Substitutions in a minibinder against a bacterial phospholipase C

The starting design was a helical minibinder of 84 residues, set against the surface loops of a calcium-dependent phosphoinositide phospholipase C from Micromonosporaceae. All structures and outcomes were computed rather than measured, with each substitution judged by how a prediction model rated the interface.

Target sequence: MLVRRTAIVAAIMSASLVAPVQPAVAAPANEMPFASATTVGIHNAYEQTAFDYLAEALDTGTSLIEIDIWPNIFTGKWKVSHDEPLSNNNNCTTGSALTDLYTGGRNKHFSDCLDNIRVWLDAHPDSGPLMIKVEPKLGLATVFGMGVNQVDNLVRSRLGDRVFRPADLLAKPDGGWYDSLDEAARAGNWPTREELAGRVLLHVVPGTVENRNPFDWAPTNEQYAEHLRDLAAAGEIEKAQIFPTAKGTAGDDPRDQYKASIRPWFVVFDSGASGWINRDTTWFAENNYLLVMTSAHSVDPAISRTNPTEEEARDRLLLLAAANASVITSDWTQLPQIQSMVVPRGGQGGVS

Starting binder sequence: MSEEERDYEFLKLVVSTLIEGIRINLRYDDELTPEEREEFESFLRYLVRIRERGDYNLRRFIRVVGRDYSPKVQRVANNPLSQR

Computed backbone of the complex, before any changes:
Amino acid sequence: MLVRRTAIVAAIMSASLVAPVQPAVAAPANEMPFASATTVGIHNAYEQTAFDYLAEALDTGTSLIEIDIWPNIFTGKWKVSHDEPLSNNNNCTTGSALTDLYTGGRNKHFSDCLDNIRVWLDAHPDSGPLMIKVEPKLGLATVFGMGVNQVDNLVRSRLGDRVFRPADLLAKPDGGWYDSLDEAARAGNWPTREELAGRVLLHVVPGTVENRNPFDWAPTNEQYAEHLRDLAAAGEIEKAQIFPTAKGTAGDDPRDQYKASIRPWFVVFDSGASGWINRDTTWFAENNYLLVMTSAHSVDPAISRTNPTEEEARDRLLLLAAANASVITSDWTQLPQIQSMVVPRGGQGGVS
Amino acid sequence: MSEEERDYEFLKLVVSTLIEGIRINLRYDDELTPEEREEFESFLRYLVRIRERGDYNLRRFIRVVGRDYSPKVQRVANNPLSQR
């Protein structure tokens, strides 16, 4: 075969020229430990104004979705809506095949939303790990049989082996167990993103109107942290399906607001991005704690909550990655190139 | 405290819990049939009567719930009763 295209004769440079210093190459995104990446999440991805169906939110390649739930003590089922405890108001549907997830009636129970996620994950086994933020708006209804055990049972029954459990973080690679999630996180025991392909990490936050529930003796995140402590003490930590979430940005360690016995069970932190950007976040990154930074659009200078430019959204992601975010969330729905991004946590290329 | 005093205080808590839980859930429910809703409203009236009279007899309460109410009402009532 004769290639007759003009070969450009390149002068062979003398060996005395200084070879260019090779820049440090960041690890590929799939080889990073889970806690070493910054990703993008969608606030209230279940809303019909955001997506016609929940699967369309997942199709963006987002790394976090939030689902707001309400107990129904008569049925024992959880409803999904932002502000309507009277009914389901969401984009979840029914079905057992991928194509079912884009058609049919909406406004389904939390159990159906979990089924939608499982069906989607089964069709996308190489998808990046997905965080699922669960907010029980009115808290738990434990005295009516809708408490931490029942939520664990529901999650296990619908998502099964897709769940990355607290026990999975506690398990040492060489056998044995860390004593707490804090110890496991400090040791860097997070799997790589490749090892977590097609898996989900659920975390629970206190409800925005939980203080209006007279049956709820403590915020949901504190109740779930007590549940982890008690399961671990009983040798039953494998039953737990969810990570409790610490709230707030105040003080050196926001977990100081909680009683000492439950503090080691918080390794996920969630608060407004503006609060995080205005403090030193190095300690959280060094200890491999996950930081969920909400309302990313509102950090000064503010960008659109729903419809920023791709460049504005990318710059915001890099800004918050430099602040050691694990996930930034906003109401962006139409930016899959940004919503699917995975960048190094603490990244130097994002200098603002 | 005697067993009777413990049972009295326990039922007082259970009745208060049921009243509040049923009121909140009836306000927002869209899944009960009209017949089921009427039964829960009837049960709520019974609970309110217990509270108004201070008639906290645990054995009688358990018997009345099991005798006079459907399985769905029994399930709702039995959840807080099982917290003992």
């Amino acid at each position: 075969m004769l290639v007759r295209r003009t070969a450009i004769v390149a002068a062979i440079m003398s060996a005395s020229l200084v070879a260019p210093v090779q820049p440090a190459v960041a690890a590929p995104a799939n080889e990073m430990p889970f806690a070493s990446a910054t990703t993008v999440g969608i606030h209230n991805a279940y809303e019909q104004t955001a997506f016609d169906y929940l699967a369309e939110a997942l199709d963006t390649g987002t790394s976090l979705i939030e689902i707001d739930i309400w107990p129904n003590i008569f049925t024992g089922k959880w409803k999904v809506s932002h502000d309507e405890p009277l009914s389901n108001n969401n984009n979840c549907t029914t079905g057992s095949a991928l194509t079912d997830l884009y058609t049919g009636g909406r406004n389904k129970h939390f159990s159906d939303c979990l089924d939608n996620i499982r069906v989607w994950l089964d069709a996308h086994p190489d998808s990046g790990p997905l965080m699922i933020k669960v907010e029980p708006k009115l808290g738990l209804a434990t005295v009516f049989g809708m408490g931490v055990n029942q939520v664990d049972n529901l999650v296990r029954s619908r998502l099964g082996d897709r769940v990355f459990r607290p026990a999975d973080l506690l398990a040492k690679p060489d056998g044995g167990w860390y004593d707490s999630l804090d110890e496991a996180a400090r040791a860097g025991n997070w799997p790589t993103r490749e090892e977590l392909a097609g898996r989900v990490l659920l975390h629970v936050v206190p409800g925005t109107v939980e203080n209006r529930n007279p049956f709820d003796w403590a915020p949901t995140n504190e109740q779930y942290a007590e549940h982890l402590r008690d399961l671990a003490a009983a040798g039953e930590i494998e039953k737990a399906q969810i990570f409790p979430t610490a709230k707030g940005t105040a003080g050196d360690d926001p977990r100081d607001q909680y009683k000492a016995s439950i503090r080691p069970w918080f390794v996920v932190f969630d608060s407004g991005a503006s609060g995080w950007i205005n403090r030193d976040t190095t300690w959280f990154a060094e200890n491999n704690y996950l930081l969920v930074m909400t309302s990313a659009h509102s950090v000064d200078p503010a960008i659109s909550r729903t419809n920023p430019t791709e460049e504005e959204a990318r710059d915001r992601l890099l800004l918050l990655a430099a602040a050691n975010a694990s996930v930034i969330t906003s109401d962006w729905t139409q930016l899959p190139q940004i919503q699917s991004m995975v960048v190094p946590r603490g990244g130097q290329g994002g200098v603002s | 405290m005697s067993e009777e005093e413990r049972d009295y205080e326990f039922l007082k808590l259970v009745v208060s819990t049921l009243i509040e839980g049923i009121r909140i859930n009836l306000r927002y429910d869209d899944e009960l049939t009209p017949e089921e809703r009427e039964e829960f409203e009837s049960f709520l009236r019974y609970l309110v009567r217990i509270r108004e009279r201070g008639d906290y007899n645990l054995r009688r309460f358990i018997r009345v719930v099991g005798r006079d109410y459907s399985p769905k009402v029994q399930r709702v009532a039995n959840n807080p009763l099982s917290q003992r």

The binder's first helix lay across a hydrophobic surface formed by the target's Ile73, Phe74, Phe144 and Phe215, with support from the second and fourth helices. In the loop after the first helix, the binder's Asp30 and Glu31 formed salt bridges with the target's Lys79.

The first design carried E31K. Besides pairing with Lys79, the original glutamate made a hydrogen bond to the target's His109. This design ranked far lower than the start, and the model could not place it reliably. A likely reason was that a positive side chain had been put beside the positive Lys79, turning attraction into repulsion.

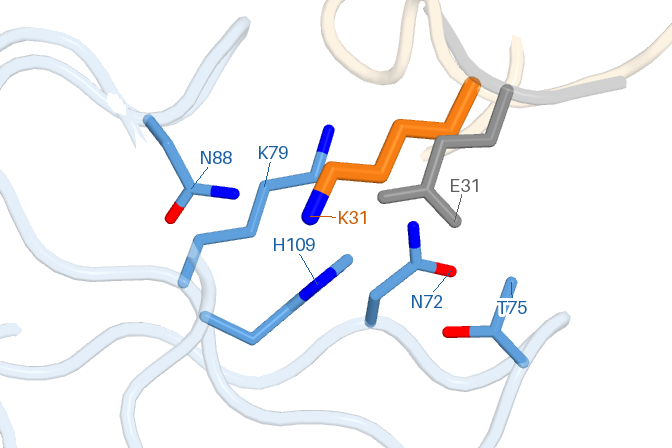
E31K laid onto the earlier pose near target Lys79 and His109, with the old side chain gray, the new one orange and target residues blue. Here and below, any dashes link polar atoms that lie close in one sampled model; the text counts only contacts that most of the models share.

The substitution P80K replaced a proline in the fourth helix that rested against the target's Phe144. Computed binding went down sharply, leaving no dependable binding geometry. The compact proline ring probably suited this aromatic neighbor better than a flexible, charged lysine did.

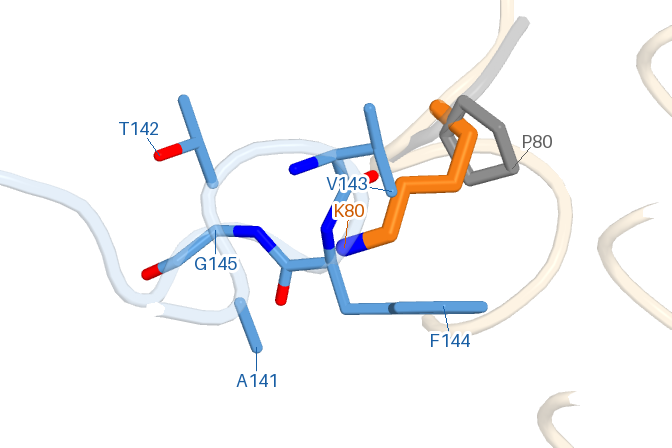
P80K laid onto the earlier pose, beside target Val143, Phe144 and Gly145.

In the first helix, L26K replaced a leucine that touched the target's Phe74. The ranking was essentially unchanged. Lysine still touched Phe74, perhaps through the hydrocarbon part of its side chain, and the binder's Ile22 also met that ring. The substitution was not kept.

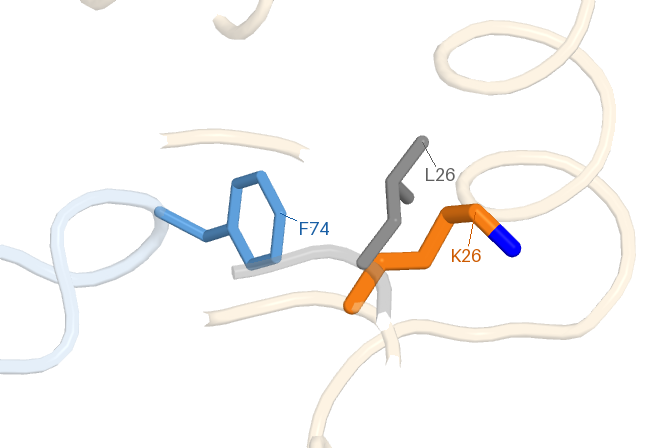
L26K beside target Phe74.

The next design, L18Y, altered a first-helix leucine that lay against the target's Phe144. It was predicted to weaken binding. Its placement was uncertain, so contacts could not explain the loss, although tyrosine may have been too bulky or polar for the site.

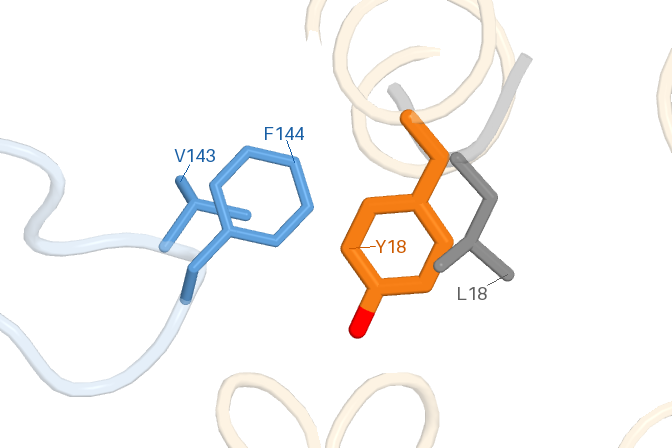
L18Y near target Val143 and Phe144.

In the binder's loop, D29W removed an aspartate that hydrogen-bonded to the target's Asn72 and touched Phe74. By the model, this design was less likely to bind than the start. No trustworthy pose emerged; possibly the large ring could not fit where the small acid had made its hydrogen bond.

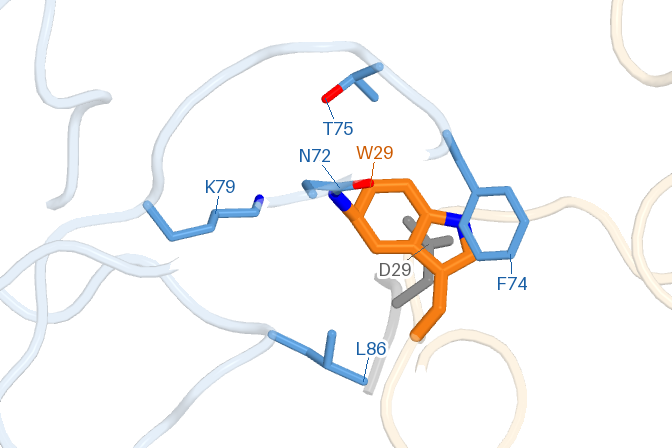
D29W near target Asn72, Phe74 and Lys79.

The binder's Phe40, in the second helix, leaned on the target's Phe74, and F40R exchanged it for arginine. The design ranked far lower and had no well-defined position on the target. Putting a charge into a contact between nonpolar rings was probably costly.

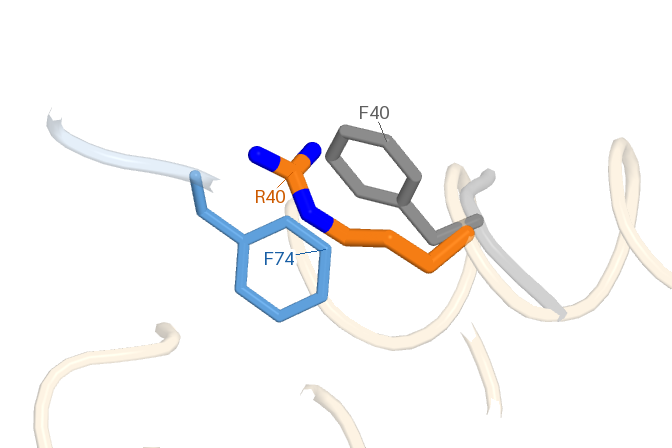
F40R superimposed on the earlier pose, with target Phe74.

With F40N, the same partner of Phe74 became a small, neutral asparagine. This was predicted to diminish binding greatly, and the pose was again unresolved. Charge alone could not explain both results, which suggested a need for hydrophobic surface here.

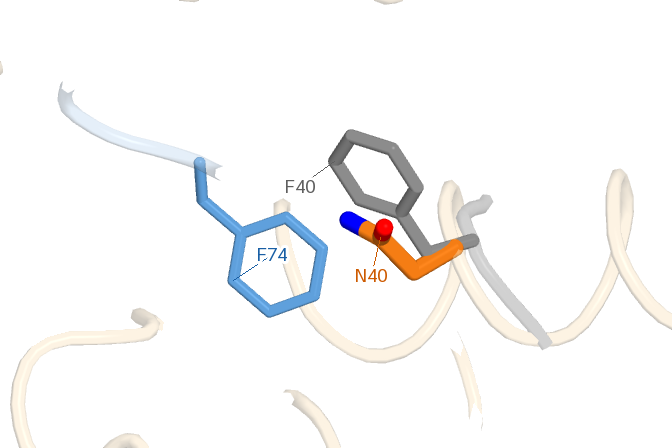
F40N superimposed on the earlier pose, with target Phe74.

The substitution F40W put a larger aromatic side chain opposite Phe74. Computed binding went down, though less steeply than with the polar replacements. The model again found no convincing arrangement. Together, these designs suggested that both the nonpolar character and the size of phenylalanine mattered. The starting sequence remained the best design so far.

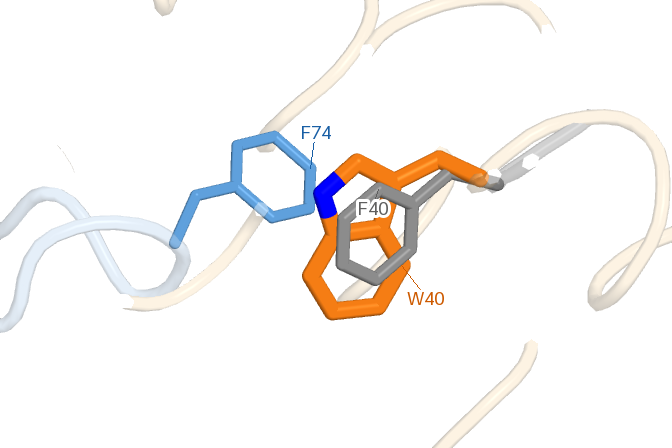
F40W superimposed on the earlier pose, with target Phe74.

At the end of the first helix, Y28M replaced a tyrosine that lay against the target's Pro85 and Leu86. The design ranked higher. Methionine reached the target's Trp70 and Leu138, and its backbone hydrogen-bonded to Lys79. Elsewhere, the binder's Asp30 met the target's Leu86 and formed a backbone-to-backbone hydrogen bond with it, while binder Ile22 gained contact with Phe74 and binder Glu31 lost its salt bridge. The flexible methionine may have let the adjoining loop settle more closely. This became the best design so far.

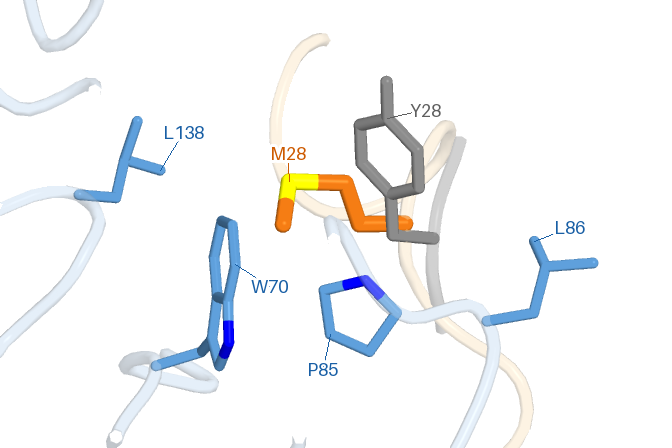
Y28M among target Trp70, Pro85, Leu86 and Leu138.

On that background, I24Y changed a first-helix isoleucine that touched the target's Pro214. It was predicted to weaken binding severely. The complex could not be modelled with confidence, but a long, rigid ring may have crowded the target loop. Isoleucine was retained.

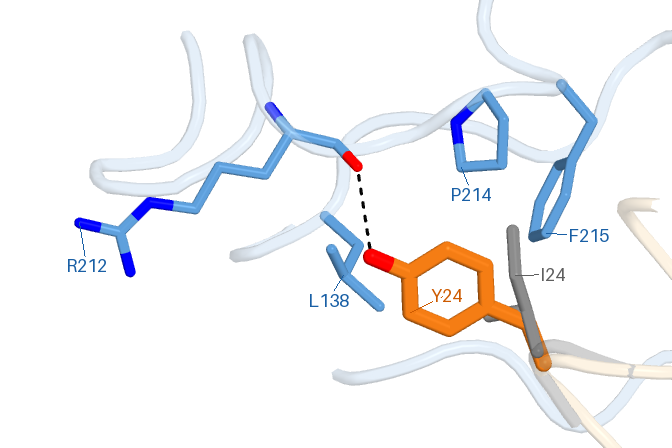
I24Y near target Arg212, Pro214 and Phe215.

The substitution V14T altered a first-helix valine that had no consistent contact with the target. Computed binding went up. Threonine made no lasting contact either, so the contacts did not explain the gain. V14T was carried forward with Y28M in the best design so far.

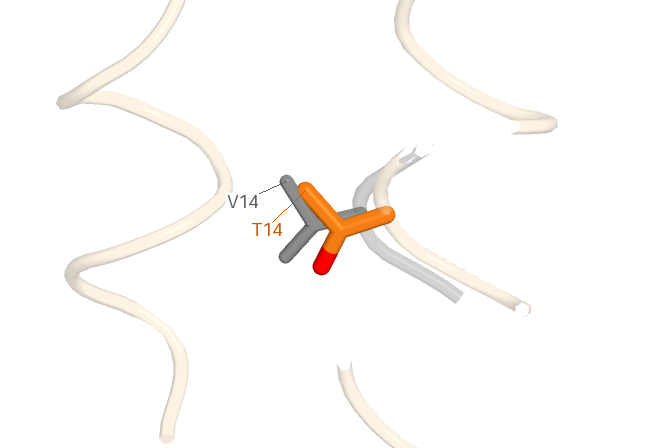
V14T, with no target residue close enough to be drawn.

The next design combined T17I, E20W and G21W in the first helix. The binder's Thr17 had touched the target's Phe144 and Phe215, Glu20 had touched Phe215, and Gly21 had only grazed Ile73, Phe144 and Phe215. Together, the substitutions were predicted to boost binding greatly.

Ile17 kept the threonine's partners. Trp20 spread along the target from Arg212 to Phe215, and Trp21 nestled among the target's Pro71, Ile73, Leu140, Ala141 and Phe144. The binder's Leu13 and Ser16 also reached Phe215, and its Asn25 met Asn72. In exchange, binder Ile24 left Pro214, and hydrogen bonds were lost from binder Asp29 to Asn72 and from binder Asn79 to the Phe144 backbone. Burying more nonpolar surface probably outweighed these losses, although the gain could not be assigned to any single substitution. All three entered the best design so far.

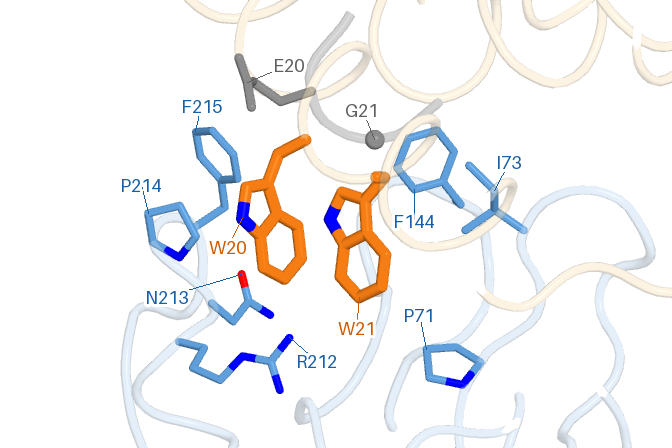
G21W and E20W with target Pro71, Ile73, Phe144 and Arg212 through Phe215.

With I17Y, the isoleucine touching the target's Phe144 and Phe215 became tyrosine. This design ranked lower than the best design so far. Tyrosine kept both partners and added the target's Val143, but the binder's Leu13 lost contact with Phe215. The larger ring may have disturbed the neighboring fit, a reminder that reaching further need not mean fitting better. Ile17 stayed.

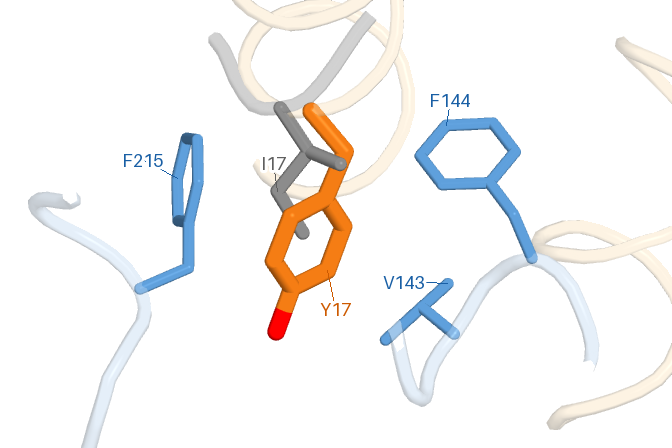
I17Y beside target Val143, Phe144 and Phe215.

The substitution W21F shrank the ring that sat among the target's Pro71, Ile73, Leu140, Ala141 and Phe144. The model rated this design less likely to bind. Phenylalanine held on to Ile73, Ala141 and Phe144 and picked up Phe215, but no longer reached Pro71 or Leu140. Tryptophan apparently filled the space between these target loops more completely, and it was kept.

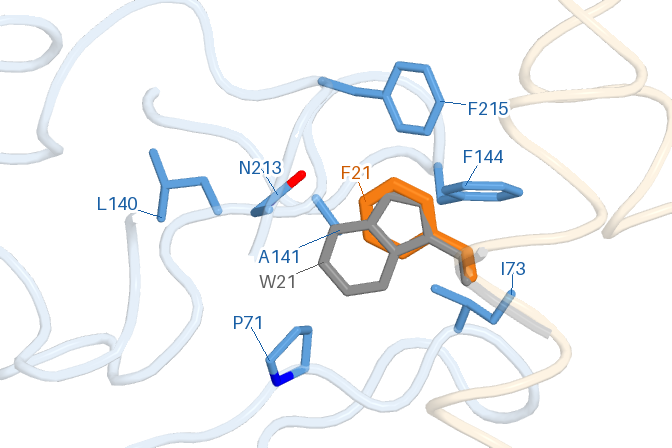
W21F among target Pro71, Ile73, Leu140, Ala141, Phe144 and Phe215.

In the fourth helix, V76I lengthened a valine that contacted the target's Phe74 and Phe144. Computed binding stayed about level. Isoleucine also reached the target's Ile73, while the binder's Glu31 lost a hydrogen bond to Asn72, so the changes may have offset each other. Valine was retained.

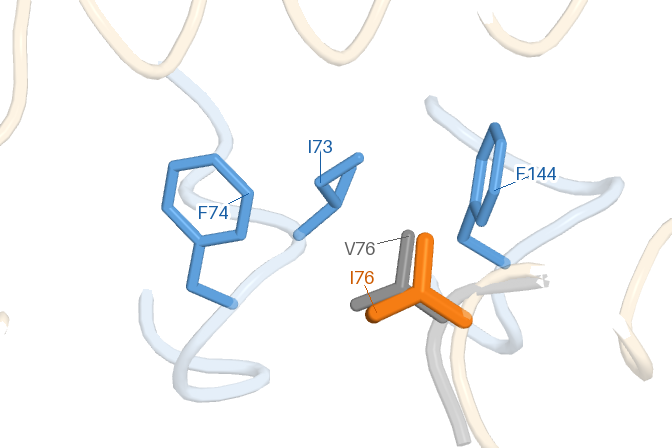
V76I beside target Ile73, Phe74 and Phe144.

The best design overall carried V14T, T17I, E20W, G21W and Y28M. It ranked far higher than the start, and its interface was predicted with confidence.

Final binder sequence: MSEEERDYEFLKLTVSILIWWIRINLRMDDELTPEEREEFESFLRYLVRIRERGDYNLRRFIRVVGRDYSPKVQRVANNPLSQR

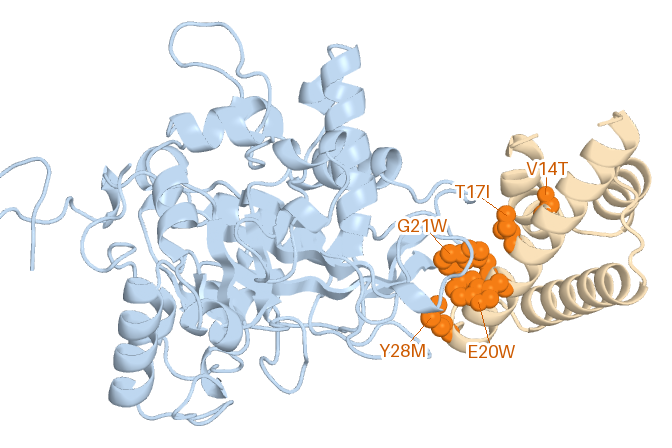
The whole final complex, with the target pale blue, the binder pale orange and the side chains that differ from the start as orange spheres.

Against this target, the predictions favored close hydrophobic coverage of Ile73, Phe74, Phe144 and Phe215, supplied mainly by the binder's first helix. The largest gain came from binder Ile17, Trp20 and Trp21 together. Single substitutions favored isoleucine over tyrosine at position 17 and tryptophan over phenylalanine at 21, whereas Trp20 was never tested alone. Methionine was preferred to tyrosine at 28. Its backbone hydrogen bond to target Lys79 persisted in the final design, but its contacts had shifted to target Glu84 and Pro85, so it did not appear tied to one pocket. Threonine was favored at 14 for reasons the contacts left open.

Around this core, the predictions favored keeping binder Phe40 against Phe74, binder Leu18 and Pro80 against Phe144, and an acidic loop near the target's Asn72, Lys79 and His109. Lysine at binder position 26 and isoleucine at 76 were tolerated without clear benefit. The changes to avoid, by the model, were lysine at 31 or 80, a polar or charged side chain at 40, and larger aromatic replacements at 17, 18, 24, 29 or 40.